The target is a winged helix-turn-helix transcriptional regulator from the Bacteroidota/Chlorobiota group.

Target sequence: MRIFAKTDVEMDNVELNAKKLEQLASRLKAIAHPVRIAIIEMLSNDSRLSVTEIYQLLDIEQAAASHHLNIMKNKGILESRREGKKIFYSLQNESLSEIIQCVNKCKD

Starting antibody Fv, with each chain numbered sequentially: VH: EVQLVQSGAEVKKPGSSVKVSCKASGYTFTDHDMNWVRQAPGQGLEWMGEIDPEDGETFYAQKFQGRVTITADKSTSTAYMELSSLRSEDTAVYYCARNGYYKRKGGEFDYWGQGTTVTVSS VL: DIQMTQSPSSLSASVGDRVTITCRISENISYNLAWYQQKPGKAPKLLIYAVKLLADGVPSRFSGSGSGTDFTLTISSLQPEDFATYYCQHGNKHTATFGQGTKLEIK

Computed backbone of the complex, before any changes:
Amino acid sequence: MRIFAKTDVEMDNVELNAKKLEQLASRLKAIAHPVRIAIIEMLSNDSRLSVTEIYQLLDIEQAAASHHLNIMKNKGILESRREGKKIFYSLQNESLSEIIQCVNKCKD
Amino acid sequence: EVQLVQSGAEVKKPGSSVKVSCKASGYTFTDHDMNWVRQAPGQGLEWMGEIDPEDGETFYAQKFQGRVTITADKSTSTAYMELSSLRSEDTAVYYCARNGYYKRKGGEFDYWGQGTTVTVSS
Amino acid sequence: DIQMTQSPSSLSASVGDRVTITCRISENISYNLAWYQQKPGKAPKLLIYAVKLLADGVPSRFSGSGSGTDFTLTISSLQPEDFATYYCQHGNKHTATFGQGTKLEIK
Repeated sequence: MRIFAKTDVEMDNVELNAKKLEQLASRLKAIAHPVRIAIIEMLSNDSRLSVTEIYQLLDIEQAAASHHLNIMKNKGILESRREGKKIFYSLQNESLSEIIQCVNKCKD
Repeated sequence: EVQLVQSGAEVKKPGSSVKVSCKASGYTFTDHDMNWVRQAPGQGLEWMGEIDPEDGETFYAQKFQGRVTITADKSTSTAYMELSSLRSEDTAVYYCARNGYYKRKGGEFDYWGQGTTVTVSS
Repeated sequence: DIQMTQSPSSLSASVGDRVTITCRISENISYNLAWYQQKPGKAPKLLIYAVKLLADGVPSRFSGSGSGTDFTLTISSLQPEDFATYYCQHGNKHTATFGQGTKLEIK
């Protein structure tokens, strides 16, 4: 019989909190890229942009834009929706956009 | 073809209300927010507010808060703007304008109604 | 509460001229800025959205640029049909503010 039954519950709570922090760190790491920050800013305020609009605004190749968008979608930062022949991207929620806007208000 | 057709010109007395309609066709009415913008004679464009026709959620410019009511009727694909307690400075052309693309926010208005002239005079 | 200032408020130019119109906003936003053309007695027409993307059917002589708080509409070679009033617009999910307009007249 394990003598840490109460400790196991506290360790489970600590493990759960640690998993939350690791997930947060993973998402922050995924957005720590100039292109991905620019994508989040472009999609702020419930904006939606097609893949074509995104790579044109960033002045990058389509494959590069698709690469970033796929990573951000797989990390739960973005979502996509088909509308006719176009696929539009939007933020899963505004939380990261709000953080970036706060950082931008500090200016240099 | 997307079209926004507005109701006809109105002449109103100070203190009264006006209700302008905007009938949409050529697209799924509930897929795009509808905006109201006015323009006083010789003046610039002034945004009044918007509505999401799907759920009726509205946002109003602070200047018009309390006097403007924007509504939408899904069954007729028609948006309405009502402005109360009219004053002479409310004399303007009133436009409806649609946000581009499905649920896109933040203000590229790709289609506009023809405008409705509202004249407020005693 | 975004303040928007267009410059100049009016200008005169000749067919074939290159024209620039600027829009300054009080708060830094990313790419949510549009330009409209309005002729007398007509509704505004969308020219540019998202700072630099051309709306459908707009001639390539129109272009948009800018970042931060300063934005520019350029007409590379003015045509007779381009004499109009031009407005910039900045908005987010709850607001849409217009500049005061720039009237472009024939010289």

All structures and binding outcomes here are predictions, with no experimental measurements behind them.

The first variant changes heavy-chain tyrosine 102 to phenylalanine, heavy-chain lysine 103 to aspartate and light-chain asparagine 92 to aspartate. The tyrosine rests against target Glu83, the lysine grazes target Asp46 and Arg48, and the asparagine has no steady partner. The calculation disfavors the combination. It yields no reliable binding geometry, and no single edit can be blamed.

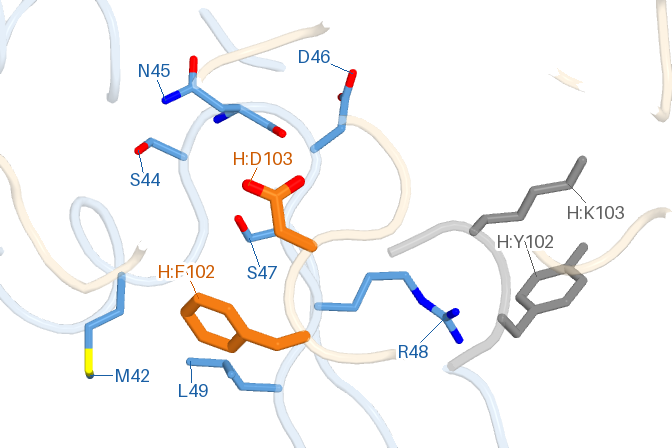
Heavy-chain tyrosine 102 to phenylalanine and lysine 103 to aspartate, with old side chains gray, new ones orange and target residues, including Asp46 and Arg48, blue. Here and below, any dashes link polar atoms that lie close in one sampled model; the description keeps to bonds found in a majority of the models.

Again from the starting design, light-chain asparagine 32 to phenylalanine replaces a residue with no stable target contact. Predicted binding is essentially unchanged, and the baseline stays. The ring only skims target Met42 and Ser47, probably too lightly to matter.

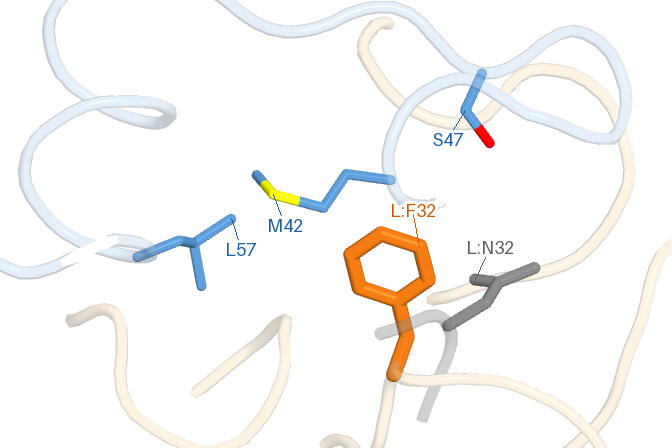
Light-chain asparagine 32 to phenylalanine, near target Met42 and Ser47.

Heavy-chain lysine 103 to serine comes with light-chain serine 30 to histidine and asparagine 92 to tyrosine. Of the old residues, only the lysine reaches the target, brushing Asp46 and Arg48. This variant is predicted to bind far more tightly and becomes the baseline. Light-chain His30 lies against target Glu41, light-chain Tyr92 grazes target Asn45 and Gln101, and heavy-chain Ser103 grazes target Ser47. The pose also shifts: the backbones of heavy-chain Tyr101 and Tyr102 hydrogen-bond to target Arg48, and the latter tyrosine also bonds to the target's Met42 backbone. This reseating may explain the gain, which belongs to the edits jointly.

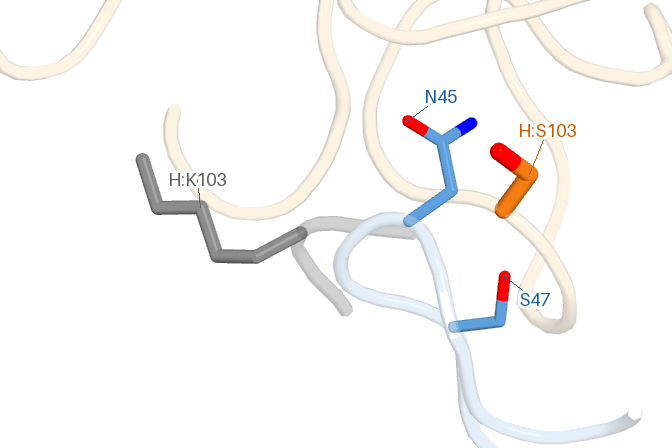
Heavy-chain lysine 103 to serine, near target Asn45 and Ser47.

Heavy-chain serine 103 to phenylalanine enlarges a residue in light contact with target Ser47. The edit is computed to be highly unfavorable. Although the ring packs against that serine, the site probably suits a smaller side chain.

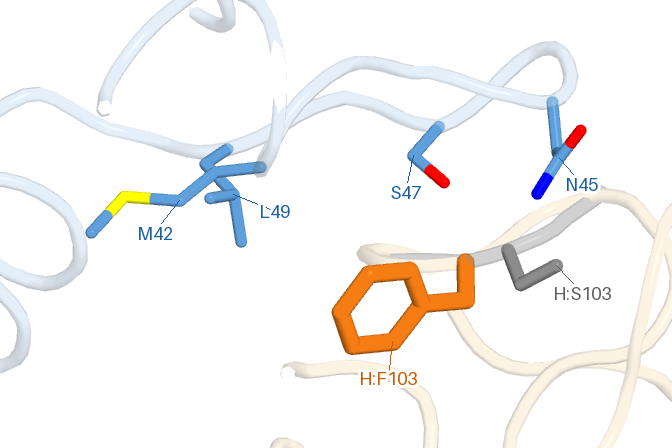
Heavy-chain serine 103 to phenylalanine, beside target Ser47 and Leu49.

Heavy-chain glycine 100 to lysine adds a side chain where the loop just reaches target Arg48. Predicted binding falls sharply. The lysine finds no lasting partner, and hydrogen bonds from heavy-chain Tyr101 to target Arg48 and heavy-chain Tyr102 to target Met42 give way to other contacts. The loop's fit may depend on glycine's flexibility.

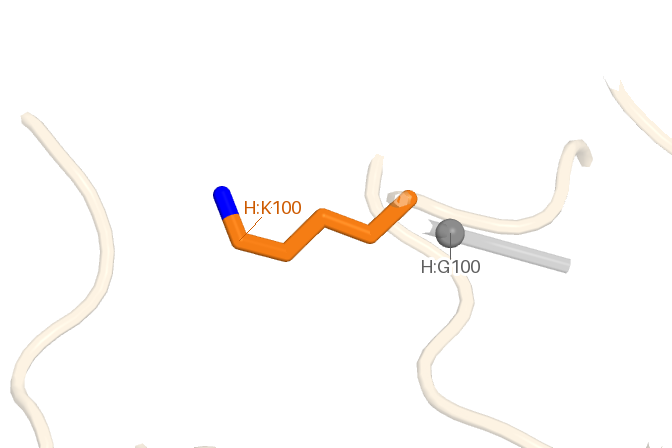
Heavy-chain glycine 100 to lysine, with no target residue close enough to draw.

Heavy-chain arginine 104 to glycine removes a side chain that leans on target Arg48, close to the like charges of that residue and target Arg81. The variant is predicted to bind more weakly. Glycine skims target Asn45 and Asp46, and heavy-chain Lys105 gains a salt bridge to target Asp46. The arginine's packing apparently outweighs any repulsion.

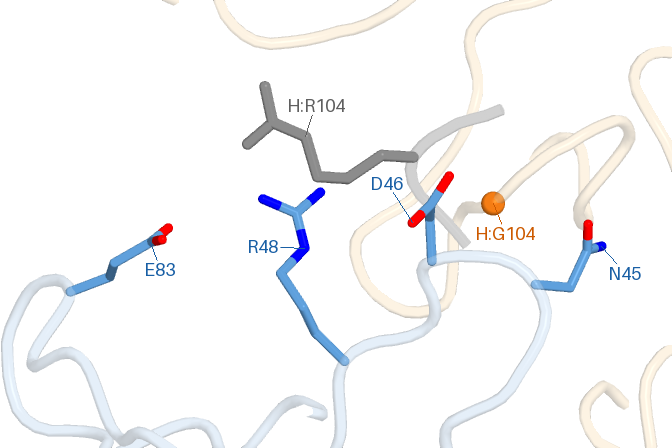
Heavy-chain arginine 104 to glycine, near target Asp46, Arg48 and Glu83.

Light-chain asparagine 32 to phenylalanine returns on the current baseline, where the asparagine brushes target Asn45 and Ser47. The calculation favors the edit, and it is carried forward. The ring settles against target Ser44, Asn45 and Ser47, while light-chain Tyr92 gains packing with target Asn45 and heavy-chain Tyr101 with target Arg48. The shifted pose seems to bring this target loop within reach, making a previously neutral edit useful.

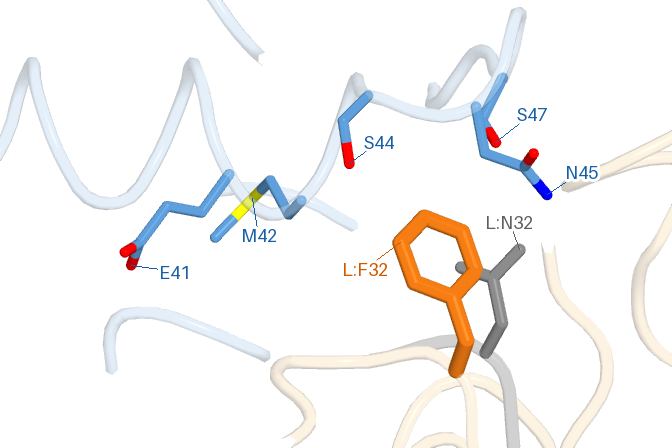
Light-chain asparagine 32 to phenylalanine, beside target Ser44, Asn45 and Ser47.

Heavy-chain tyrosine 101 to lysine replaces a residue that both packs against and hydrogen-bonds to target Arg48 and Glu83. The edit is predicted to boost binding and joins the baseline. The lysine only grazes target Arg48, and light-chain Tyr49 loses its packing against target Glu53, so the contacts do not explain the gain.

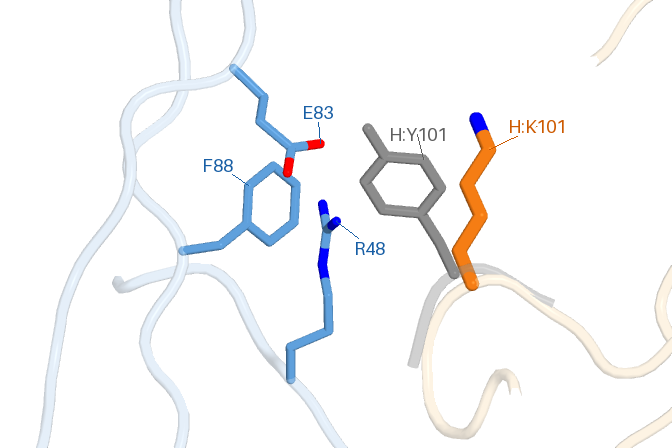
Heavy-chain tyrosine 101 to lysine, near target Arg48, Glu83 and Phe88.

Light-chain lysine 52 to asparagine shortens a side chain that lies along target Leu57 and hydrogen-bonds to the backbone of target Gln56 and Leu57. Weaker binding is predicted. Asparagine makes only glancing contact with both, probably lacking the reach for those bonds.

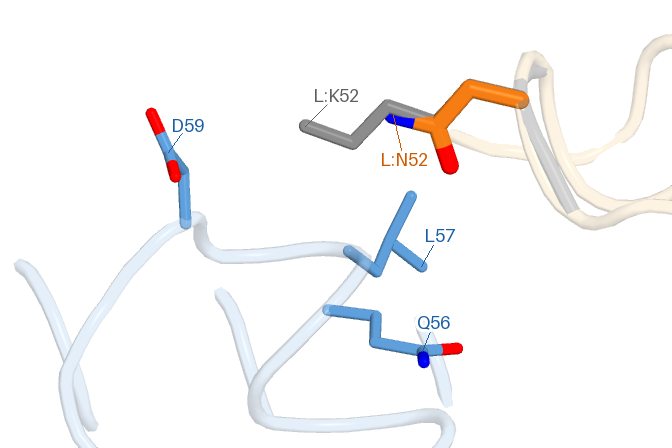
Light-chain lysine 52 to asparagine, near target Gln56 and Leu57.

Light-chain alanine 50 to leucine adds bulk where a methyl group meets target Leu57. The calculation strongly disfavors it. The leucine contacts target Leu49 instead, and heavy-chain Tyr102 loses its hold on target Met42 and Ser47. The larger group likely displaces the neighboring interface.

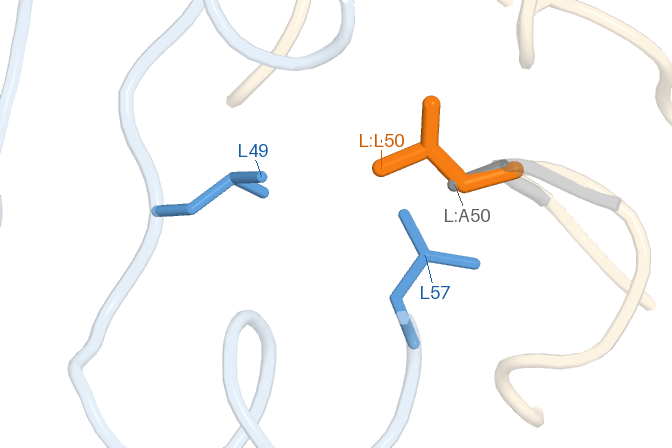
Light-chain alanine 50 to leucine, beside target Leu49 and Leu57.

Light-chain tyrosine 92 to aspartate replaces a residue that rests on target Asn45 and hydrogen-bonds to target Gln101. This is computed to be unfavorable. Aspartate bonds to target Asn45, but the backbones of heavy-chain Gly106 and light-chain Lys93 stop doing so. Tyrosine's ring and reach appear to support a wider network.

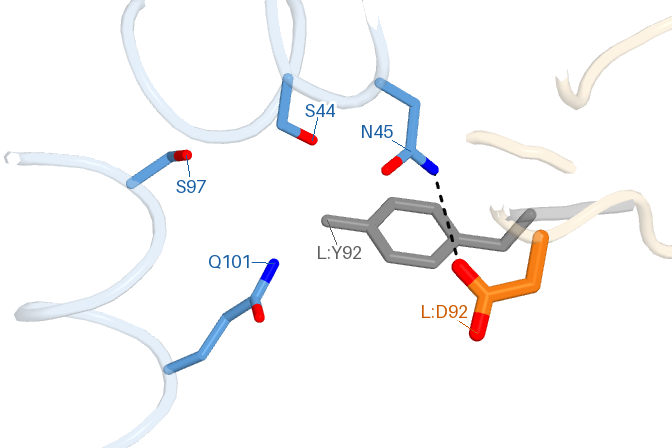
Light-chain tyrosine 92 to aspartate, near target Asn45 and Gln101.

Light-chain lysine 52 to phenylalanine puts a ring in place of the side chain bonded to the target backbone at Gln56 and Leu57. The edit is predicted to diminish binding. Packing against target Leu57 survives, but the hydrogen bonds do not. As with asparagine, their loss is the likely cost.

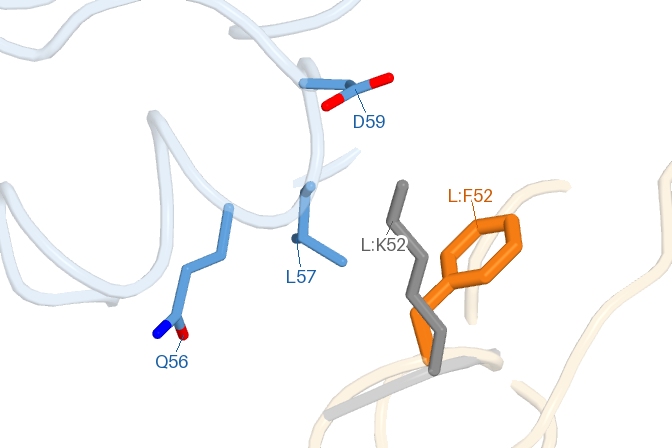
Light-chain lysine 52 to phenylalanine, near target Gln56 and Leu57.

Light-chain leucine 53 to tyrosine alters a residue nestled against target Glu53 and Leu57. The variant is predicted to bind far more weakly. Tyrosine keeps both contacts and adds hydrogen bonds to their backbones, but target Leu57 loses its packing with light-chain Ala50 and its bond to light-chain Lys52. The ring may crowd out these neighbors.

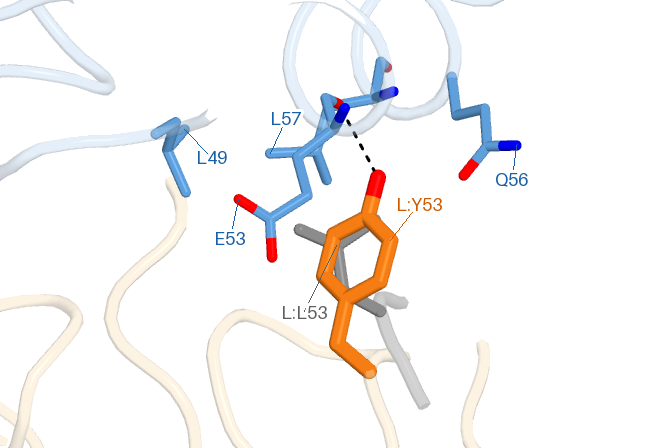
Light-chain leucine 53 to tyrosine, beside target Glu53 and Leu57.

Light-chain tyrosine 49 to asparagine changes a framework residue hydrogen-bonded to target Glu53. It is strongly disfavored by the calculation. Asparagine, presumably too short, makes no steady contact, and new heavy-chain bonds to target Asn45 and Ser47 do not compensate.

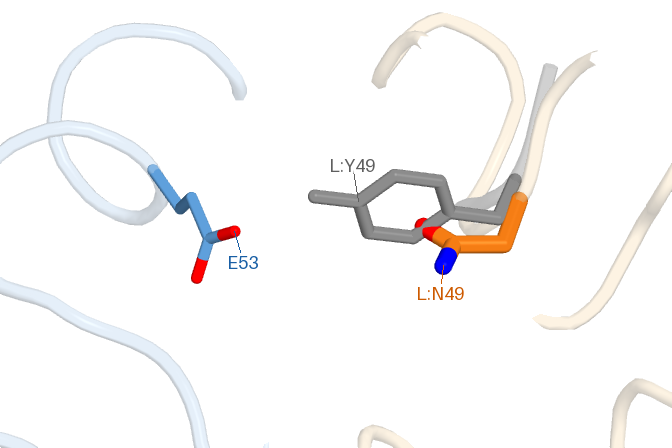
Light-chain tyrosine 49 to asparagine, with target Glu53.

Heavy-chain serine 103 to proline accompanies light-chain tyrosine 31 to isoleucine and leucine 53 to phenylalanine. In the baseline, the serine hydrogen-bonds to target Ser47, the tyrosine covers target Glu41 and Met42, and the leucine meets target Glu53 and Leu57. The set is computed to be very unfavorable. No dependable pose emerges, leaving the cause unresolved.

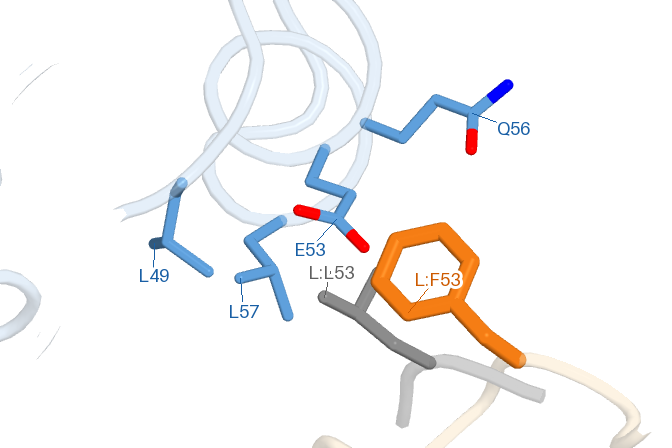
Light-chain leucine 53 to phenylalanine, near target Glu53 and Leu57.

Another variant combines light-chain histidine 30 to serine, phenylalanine 32 to arginine and tyrosine 92 to glutamate. The histidine contacts target Glu41, the other rings rest on target Asn45, and the tyrosine bonds to target Gln101. Together the edits are predicted to diminish binding greatly. Serine loses contact, arginine hydrogen-bonds to target Met42, Ser44 and Ser47, and glutamate bonds to target Asn45, which loses its bonds to the antibody backbone. The new polar contacts seem a poor substitute for ring packing.

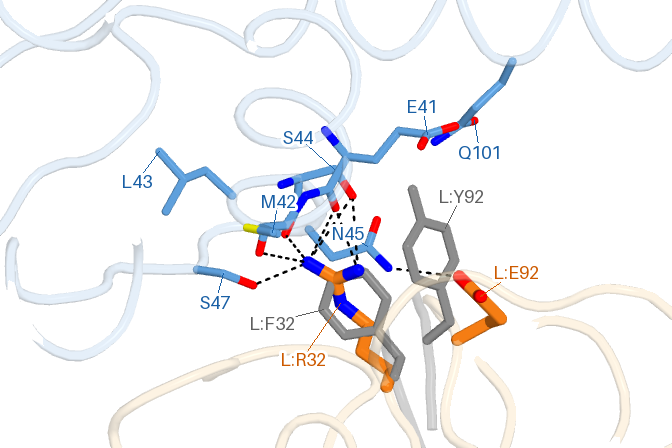
Light-chain phenylalanine 32 to arginine and tyrosine 92 to glutamate, around target Ser44, Asn45 and Ser47.

Heavy-chain tyrosine 102 to phenylalanine and serine 103 to histidine come with light-chain phenylalanine 32 to leucine. The tyrosine bonds to the target backbone at Met42 and Arg48 and lies against target Ser47 and Leu49. The serine bonds to target Ser47, and the light-chain ring rests on target Asn45. Much weaker binding is predicted. The variant cannot be placed reliably, so the loss of both hydroxyls is only a possible cause.

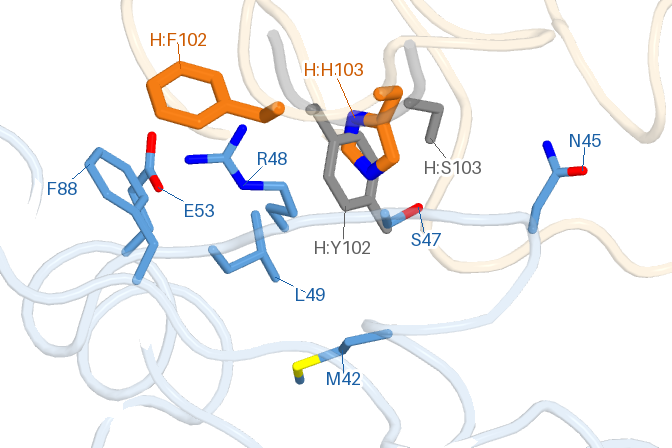
Heavy-chain tyrosine 102 to phenylalanine and serine 103 to histidine, near target Met42, Ser47 and Arg48.

Heavy-chain serine 103 to threonine joins light-chain histidine 30 to asparagine and alanine 50 to methionine. The old residues contact target Ser47, Glu41 and Leu57, respectively. The calculation heavily disfavors this variant. Threonine touches target Ser47 without the hydrogen bond, asparagine only skims target Glu41, and methionine meets target Met42 and Leu57. Heavy-chain Tyr102 loses its bond to target Met42, as it does with leucine at light-chain position 50, so bulk there may contribute.

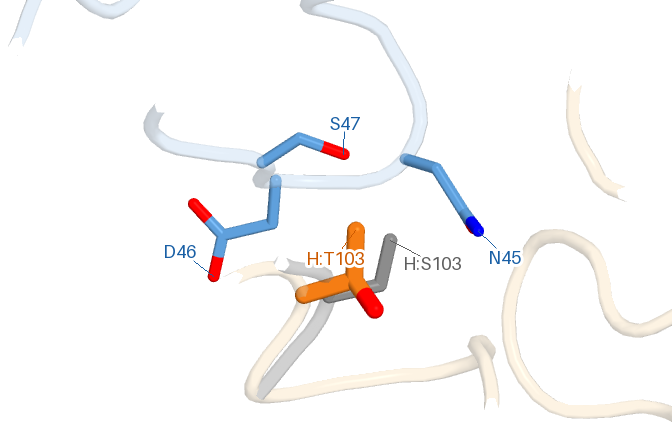
Heavy-chain serine 103 to threonine, near target Asn45, Asp46 and Ser47.

The best design overall carries heavy-chain Lys101 and Ser103 with light-chain His30, Phe32 and Tyr92. It has a confidently modelled interface and is predicted to bind far more tightly than the starting design.

Final sequence: VH: EVQLVQSGAEVKKPGSSVKVSCKASGYTFTDHDMNWVRQAPGQGLEWMGEIDPEDGETFYAQKFQGRVTITADKSTSTAYMELSSLRSEDTAVYYCARNGKYSRKGGEFDYWGQGTTVTVSS VL: DIQMTQSPSSLSASVGDRVTITCRISENIHYFLAWYQQKPGKAPKLLIYAVKLLADGVPSRFSGSGSGTDFTLTISSLQPEDFATYYCQHGYKHTATFGQGTKLEIK

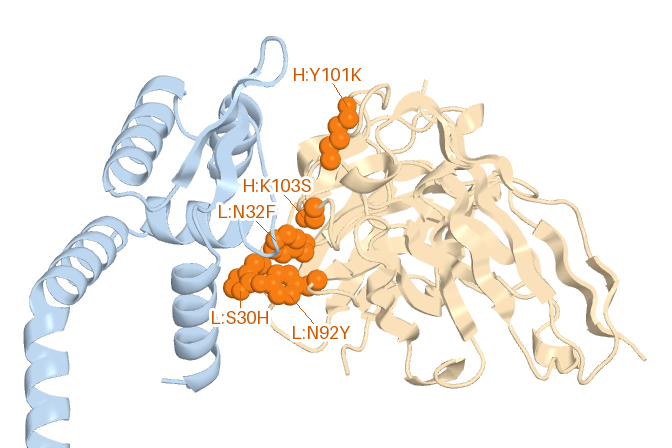
The final complex, with the target pale blue, the antibody pale orange and side chains that differ from the start as orange spheres.

Along the target's Glu41 to Leu49 stretch, the predictions favor rings at light-chain positions 30, 31, 32 and 92, with the last also hydrogen-bonding to target Gln101. They favor heavy-chain Tyr102 bonded to the target backbone, supported in the same loop by flexible Gly100, lysine over tyrosine at 101, small polar Ser103, and Arg104, which packs against target Arg48 and forms a salt bridge with target Glu83.

At the target helix bearing Glu53 and Leu57, they favor long hydrogen-bond donors at light-chain Tyr49 and Lys52, with compact hydrophobic packing from light-chain Ala50 and Leu53. They disfavor added bulk at heavy-chain positions 100 and 103 or light-chain positions 50 and 53, aspartate at light-chain position 92, and new contacts that cost heavy-chain Tyr102 its bond to target Met42.